Q: The target is a MarR family transcriptional regulator.

Target sequence: MATLRERKTYRDQVLRVLYEAVEGNRLLGITGAQLRRDLHVPEQDLAAACTYLAGEGLITVDWEPGNTPAMVTLTHEGIRHMEADEESTAESPHTREGLERG

Starting minibinder: SEEVYRALRKKYPSEEYLEIIDRLYELLDRYVARGGEPSEEEVRELIELAKEDYELVMAVLYNFKDYYKEEIGDEEKVKQYLLLIQELHKWKAQ

In silico complex, binder last:
Amino acid sequence: MATLRERKTYRDQVLRVLYEAVEGNRLLGITGAQLRRDLHVPEQDLAAACTYLAGEGLITVDWEPGNTPAMVTLTHEGIRHMEADEESTAESPHTREGLERG
Amino acid sequence: SEEVYRALRKKYPSEEYLEIIDRLYELLDRYVARGGEPSEEEVRELIELAKEDYELVMAVLYNFKDYYKEEIGDEEKVKQYLLLIQELHKWKAQ
Repeated sequence: MATLRERKTYRDQVLRVLYEAVEGNRLLGITGAQLRRDLHVPEQDLAAACTYLAGEGLITVDWEPGNTPAMVTLTHEGIRHMEADEESTAESPHTREGLERG
Repeated sequence: SEEVYRALRKKYPSEEYLEIIDRLYELLDRYVARGGEPSEEEVRELIELAKEDYELVMAVLYNFKDYYKEEIGDEEKVKQYLLLIQELHKWKAQ
């Protein structure tokens, strides 16, 4: 049984993989098979992470029979979520870099 | 739909993948333009492609379906792609 911390980590990993794929190609999602290969997360935990993220409106999931993800895609809201996370951890917006500590 | 096709070719650049993608795109172009349900011949062609690379064929179908659902909002085309996906699920379950 995955701990809460592990479950949160899995969610972040799913979002990160999808966001990196969007950078290369905004129009494409990731197959469930690709996602399982990339993440090395137990299948049950991956399905749970996808269910949670879909409930948050951050991804859409196309399910295969048996509750297995077939295709996973960031929604527009998911993209905004990842960009907001990057901004809150980023240190170099164009104008802010010159005003650091100011 | 040409945007998704180009994106797929960029993501799967090997000659083997591109051959499958191009054959599948030609099939999809005819099927979607004709409308309605897939014919027995179209289903057979789809299955032949899926025998070569099931994951790739599913990736193509789902990405086109997602494009028409999320970017265009064309419910009829979404249904057409879902019918093809359903045929592949039925074939795979045998």

A: Every structure and effect here is predicted, with no binding measurements involved.

Q: The binder's Asp66, in helix 4, grazes target Thr60 and Thr73. How does Asp66Pro rate for binding?

A: Very harmful, most likely. The design has no reliable predicted pose. Proline lacks the backbone NH that a helix needs for hydrogen bonding, so it probably distorts helix 4. The starting design remains the current lead.

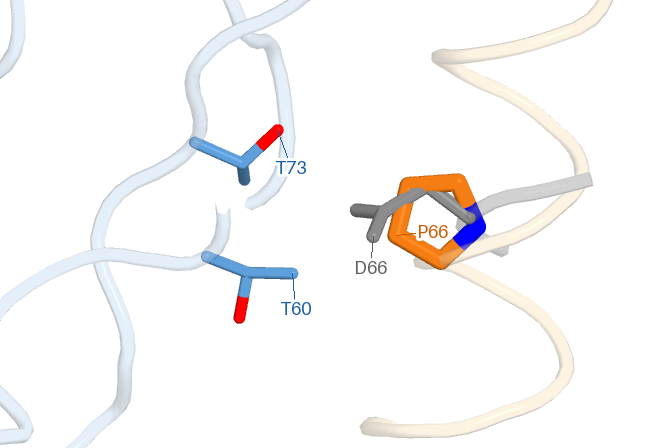
Asp66Pro near target Thr60 and Thr73, with the old side chain gray, the new one orange and target residues blue. Only one of the repeated predictions is pictured each time, with dashes for its possible hydrogen bonds; a bond that most other predictions lack is treated as absent in the text.

Q: His89, in binder helix 5, rests on target Pro65. Which binds more strongly, His89Tyr or the current lead?

A: The variant is predicted to be stronger, and becomes the current lead. Tyr89 keeps the contact with target Pro65 and adds Glu64, suggesting that the larger ring covers this surface better.

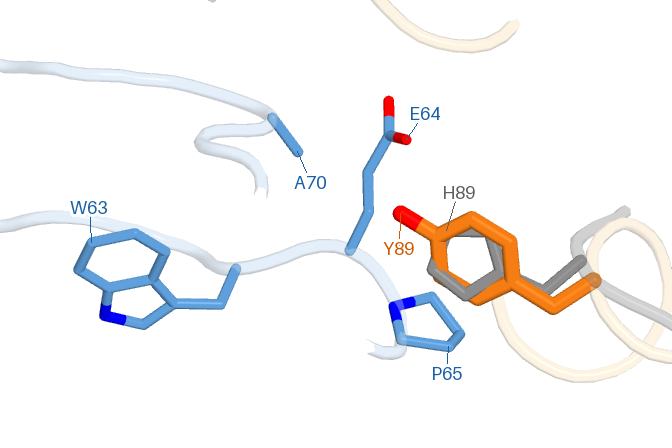
His89Tyr with target Trp63, Glu64, Pro65 and Ala70.

Q: Does Tyr89Ile, replacing that ring against target Glu64 and Pro65, push affinity up or down?

A: Far down, in the prediction, and the binder cannot be placed with confidence. A short, branched side chain probably cannot supply the ring's reach and flat face. Tyr89 stays.

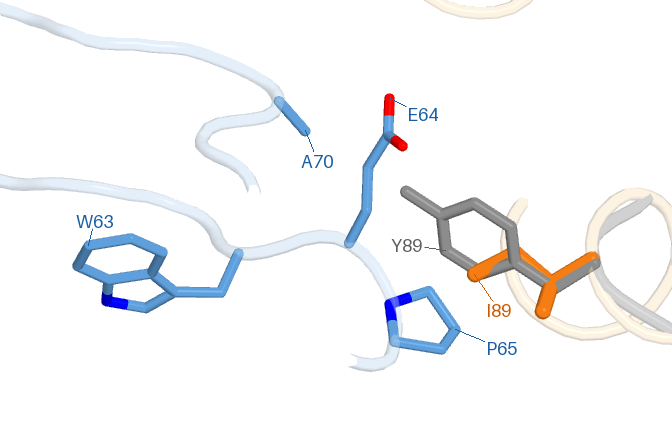
Tyr89Ile laid onto the earlier design's pose, with target Trp63, Glu64, Pro65 and Ala70.

Q: Lys10, in binder helix 1, has no steady partner on the target. With Lys10Glu, is binding predicted to drop?

A: No, it is predicted to stay about level. Glu10 only brushes target Asn25, so the position seems too peripheral for its charge to matter much. The edit is not kept.

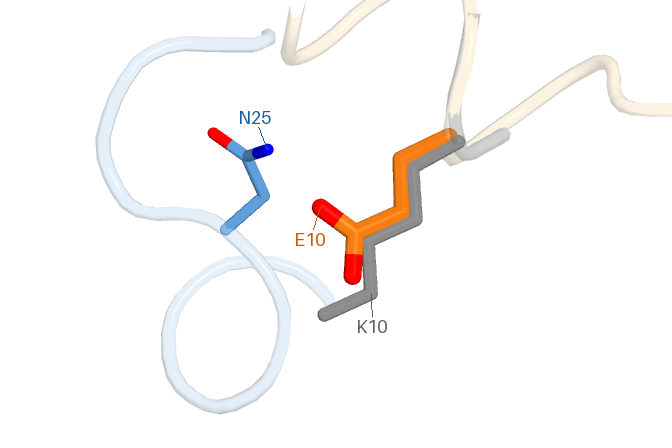
Lys10Glu beside target Asn25.

Q: In the current lead, binder Asp66 hydrogen-bonds to target Thr73 and lies near target Asp62. Should I expect Asp66Asn to boost binding?

A: Yes, a boost is predicted. Asn66 hydrogen-bonds to target Asp62, and binder Glu3 gains contact with target Leu27. The neutral amide probably relieves repulsion between two negative charges while keeping nearly the same shape. This design becomes the current lead.

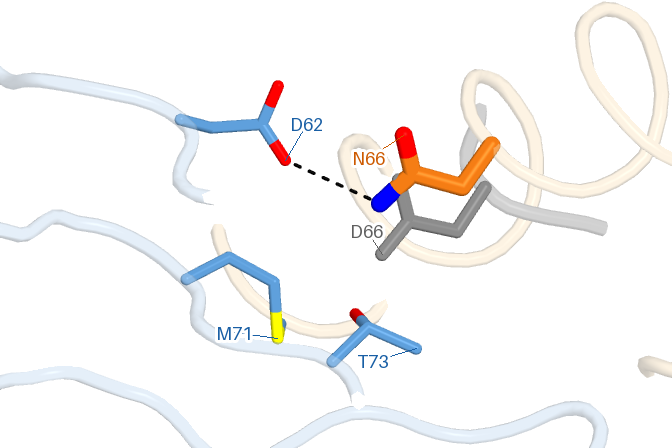
Asp66Asn with target Asp62, Met71 and Thr73.

Q: Ile72, in binder helix 4, makes no lasting target contact. Rate Ile72Glu as a change to binding.

A: Neutral, by the prediction. Glu72 makes no lasting contact either, which may be why trading a hydrophobic side chain for a charged one matters so little. Ile72 stays.

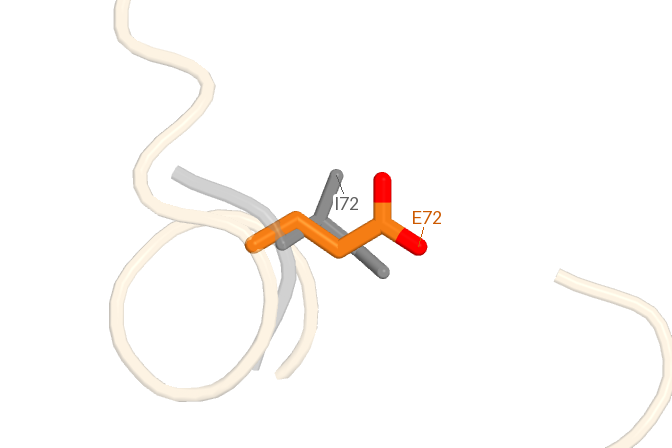
Ile72Glu, with no target residue close enough to draw.

Q: Leu8, in binder helix 1, packs against target Leu28. How does Leu8Val rank against the current lead?

A: The current lead is predicted to bind far more strongly, and is retained. Val8 hardly reaches Leu28, while binder Glu3 loses target Leu27 and binder Glu55 loses target Ala33. Shortening this hydrophobic side chain seems to loosen the fit beyond its own site.

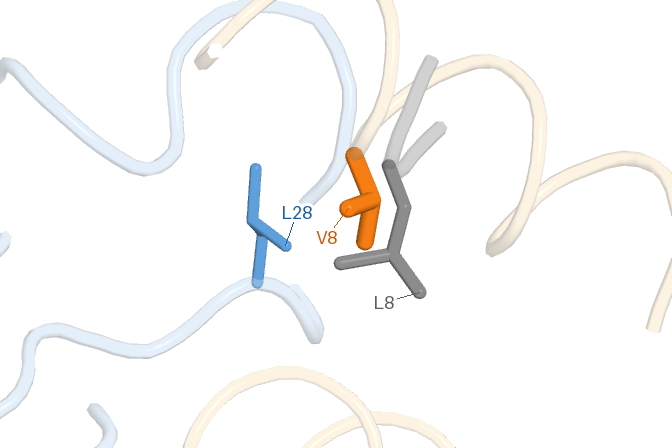
Leu8Val beside target Leu28.

Q: Glu55, in binder helix 4, lies against target Thr31 and Ala33, with a hydrogen bond to Thr31 and a salt bridge to target Arg37. Which way does Glu55Ser move affinity?

A: Sharply down, as modelled. Ser55 holds no steady contact, presumably because it is too short and lacks the charge to pair with Arg37. Binder Asn66 gains a hydrogen bond to target Thr73, but binder Glu3 loses target Leu27. Glu55 stays.

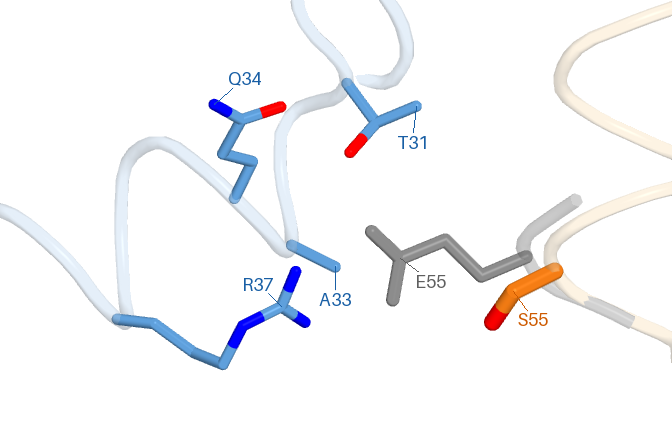
Glu55Ser with target Thr31, Ala33, Gln34 and Arg37.

Q: Asn63, in binder helix 4, touches target Leu28 and hydrogen-bonds to the backbone of target Gly29. Assuming Asn63Gln is introduced, is binding predicted to drop?

A: Yes, it is predicted to drop, so Asn63 stays. Gln63 keeps both interactions and adds target Met71, so the contacts do not explain the loss. The longer, more flexible side chain may pay more to hold the same hydrogen bond.

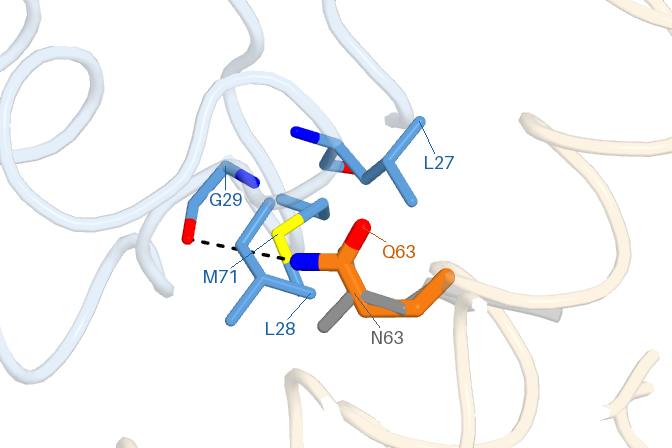
Asn63Gln with target Leu27, Leu28, Gly29 and Met71.

Q: Ala7, in binder helix 1, also sits against target Leu28. Should I expect a boost from Ala7Thr?

A: No, expect a steep decline. Thr7 still meets Leu28, so no lost contact accounts for it. Threonine's branched, partly polar side chain may fit poorly here, and it favors helices less than alanine does. Ala7 stays.

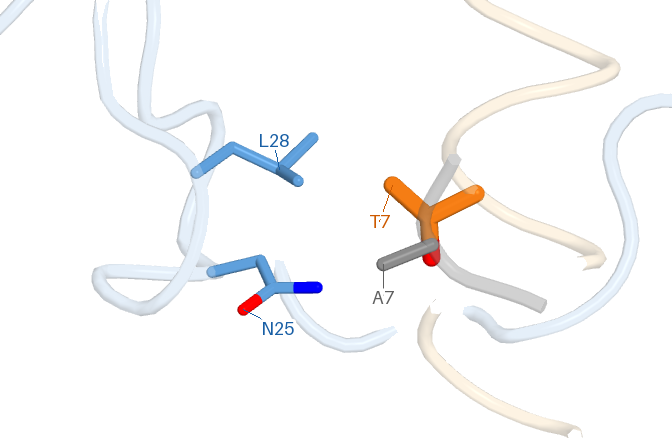
Ala7Thr with target Asn25 and Leu28.

Q: Val4, in binder helix 1, lightly touches target Leu27 and Leu28. How would you rate Val4Lys?

A: Severely harmful, according to the prediction, which yields no dependable bound arrangement. Placing a charge beside two leucines probably costs lysine some of its surrounding water without offering it a partner. Val4 stays.

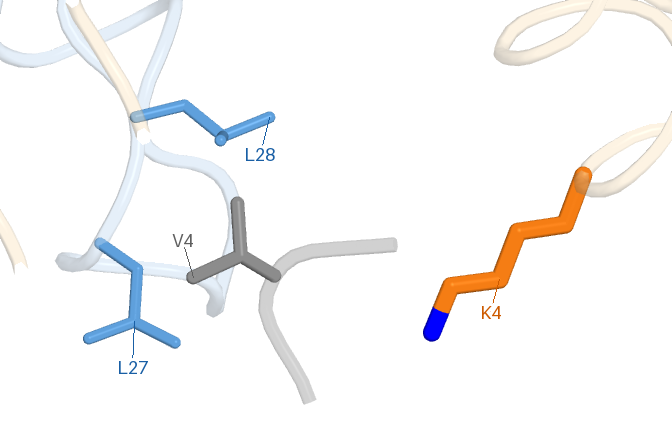
Val4Lys laid onto the earlier design's pose, with target Leu27 and Leu28.

Q: Binder Asn63 contacts target Leu28 and Gly29, binder Tyr89 covers target Glu64 and Pro65, and Lys92 in binder helix 5 has no steady contact. Which binds more strongly, Asn63Gln/Tyr89Arg/Lys92Arg or the current lead?

A: The current lead, by a wide predicted margin, so none of these is kept. Gln63 again keeps its contacts and adds target Met71. Arg89 retains target Pro65 and hydrogen-bonds to the backbone of target Trp63, but gives up Glu64. Arg92 stays unengaged, and binder Glu55 loses target Ala33. Asn63Gln is unfavorable alone, and losing the ring may add to that, but the edits' shares cannot be separated.

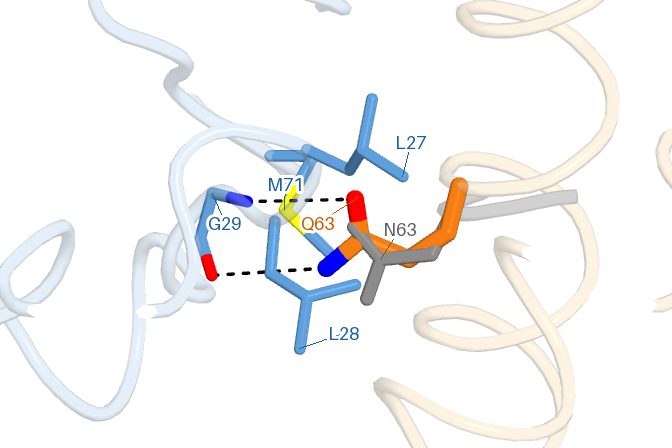
Asn63Gln in the combined design, with target Leu27, Leu28, Gly29 and Met71.

Q: The binder's Asp29, in helix 2, and Lys69 and Glu70, in helix 4, all lack steady target contacts. Does Asp29Ser/Lys69Glu/Glu70Lys push affinity up or down?

A: Up, as computed, and all three edits pass into the current lead. Lys70 lies against target Thr60 and hydrogen-bonds to it, while Ser29 and Glu69 remain unengaged. Lysine's long reach plausibly extends the interface, but no design isolates that edit, and the rearranged charges may also contribute.

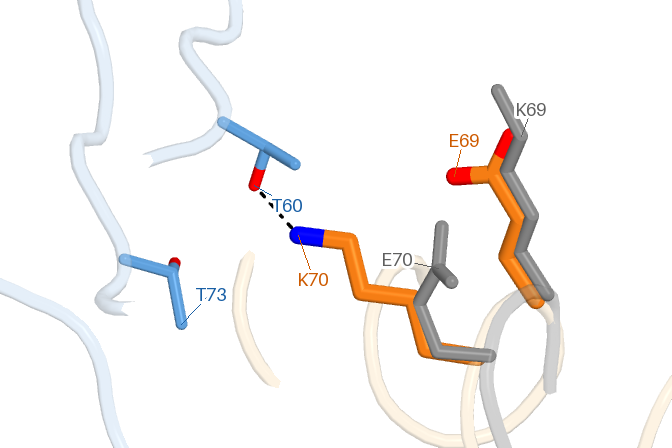
Glu70Lys and Lys69Glu with target Thr60 and Thr73.

Q: Binder Val4 only skims target Leu27 and Leu28. If Val4Ile is introduced, is binding predicted to fall?

A: No, it is predicted to hold roughly steady. Ile4 packs more fully against both leucines, without a clear benefit. Set beside the lysine result, this suggests that staying hydrophobic matters more here than adding contact. Val4 is retained.

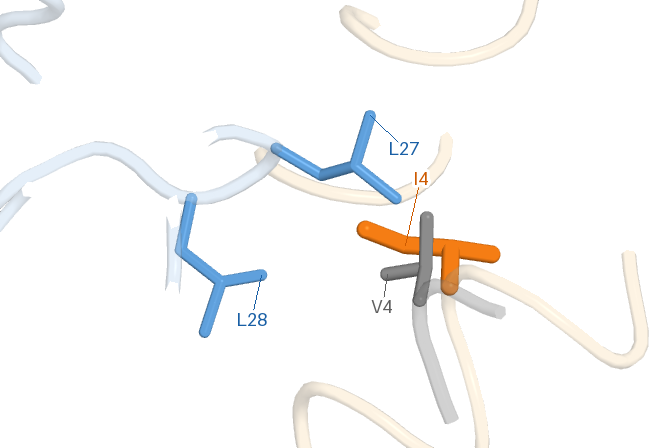
Val4Ile with target Leu27 and Leu28.

Q: Ala7Gly removes the binder's methyl group that rests on target Leu28. Should I expect stronger binding?

A: No, expect a decline. Gly7 makes only glancing contact with target Asn25 and Leu28, and it may also loosen the helix. With threonine disfavored too, alanine seems to offer a suitable size together with helix stability, and it stays.

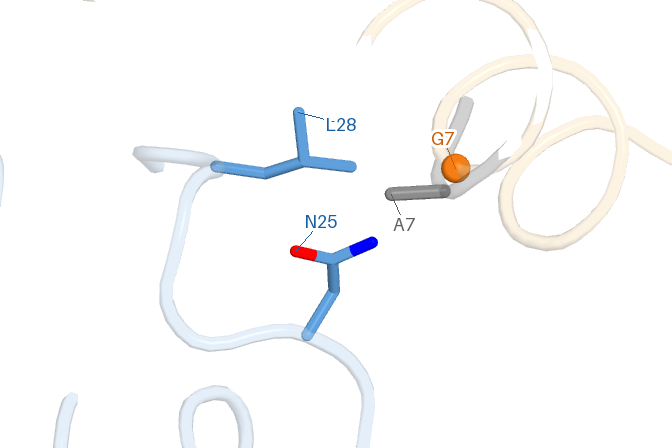
Ala7Gly with target Asn25 and Leu28.

Q: In the current lead, Glu3 in binder helix 1 just grazes target Leu27. Rate Glu3Arg for its effect on binding.

A: Most likely neutral, on the prediction. Arg3 lies more fully against Leu27, yet neither that contact nor the reversed charge appears to count for much. Glu3 stays.

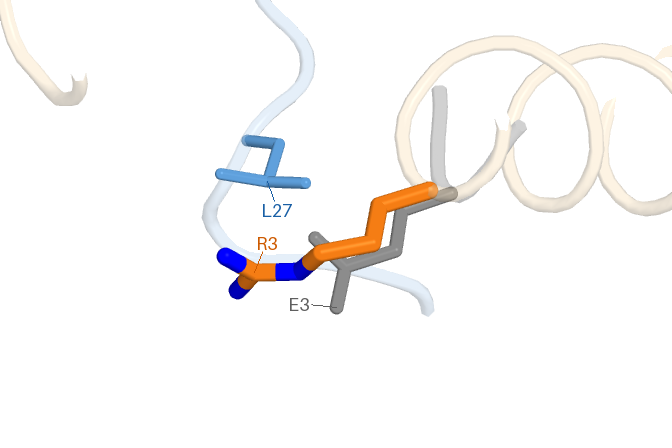
Glu3Arg beside target Leu27.

Q: Glu3Val replaces the same glutamate at the edge of target Leu27. Which binds more strongly, this design or the current lead?

A: Neither; their predicted binding looks equivalent. Val3 also settles against Leu27, and the edit is not kept. Acidic, basic and hydrophobic side chains fare alike, suggesting a tolerant position on the rim.

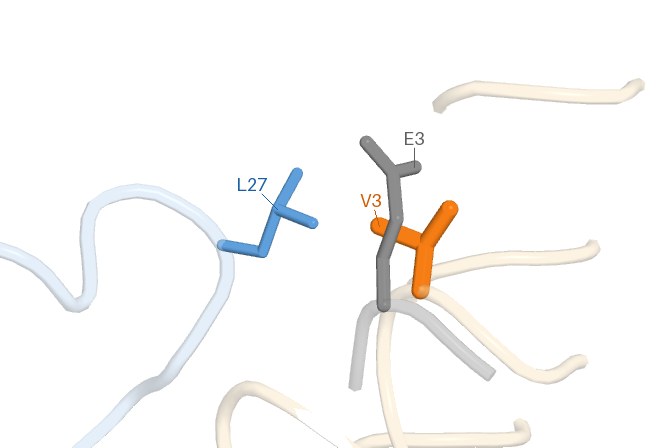
Glu3Val beside target Leu27.

Q: Which design is best overall?

A: The current lead, carrying Asp29Ser/Asp66Asn/Lys69Glu/Glu70Lys/His89Tyr. It is predicted to bind far better than the starting design, and its interface is modelled with confidence.

Final sequence: SEEVYRALRKKYPSEEYLEIIDRLYELLSRYVARGGEPSEEEVRELIELAKEDYELVMAVLYNFKNYYEKEIGDEEKVKQYLLLIQELYKWKAQ

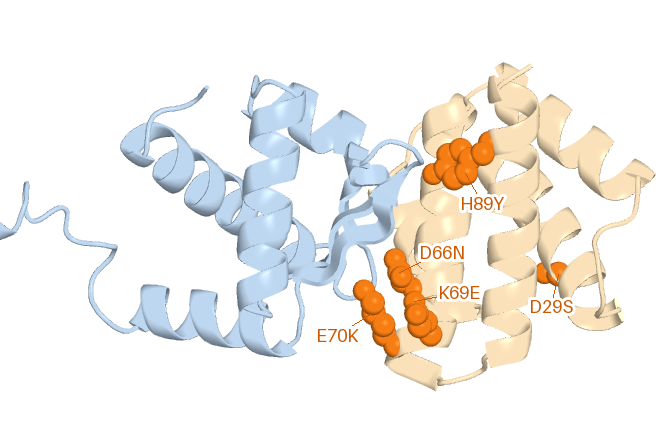
The final complex, with the target pale blue, the binder pale orange and side chains that differ from the start as orange spheres.

Q: What does this target want from a binder?

A: The predictions favor a close hydrophobic fit around target Leu28. In binder helix 1, that means alanine at 7, leucine at 8 and valine or isoleucine at 4. Binder Lys11 and Asn63 also meet Leu28 and hydrogen-bond to the backbone of target Gly29, while binder Tyr67 covers target Leu27.

Along binder helix 4, they favor matched polar partners: Glu55 for target Thr31 and Arg37, a neutral Asn66 for target Asp62, and possibly Lys70 for target Thr60. Binder Lys65 forms a salt bridge with that same aspartate, and binder Tyr62 lies across target Asp62, Ala70 and Met71. No edit probes binder positions 11, 62, 65 or 67, so their roles rest on modelled contacts alone. In helix 5, tyrosine at 89 is preferred against target Glu64 and Pro65.

On the binder, the predictions argue against lysine at 4, glycine or threonine at 7, shorter side chains at 8 or 55, a longer amide at 63, proline or a negative charge at 66, and isoleucine in place of the ring at 89. Positions 3, 10 and 72 tolerate the edits tried, and an added contact does not by itself mean stronger predicted binding.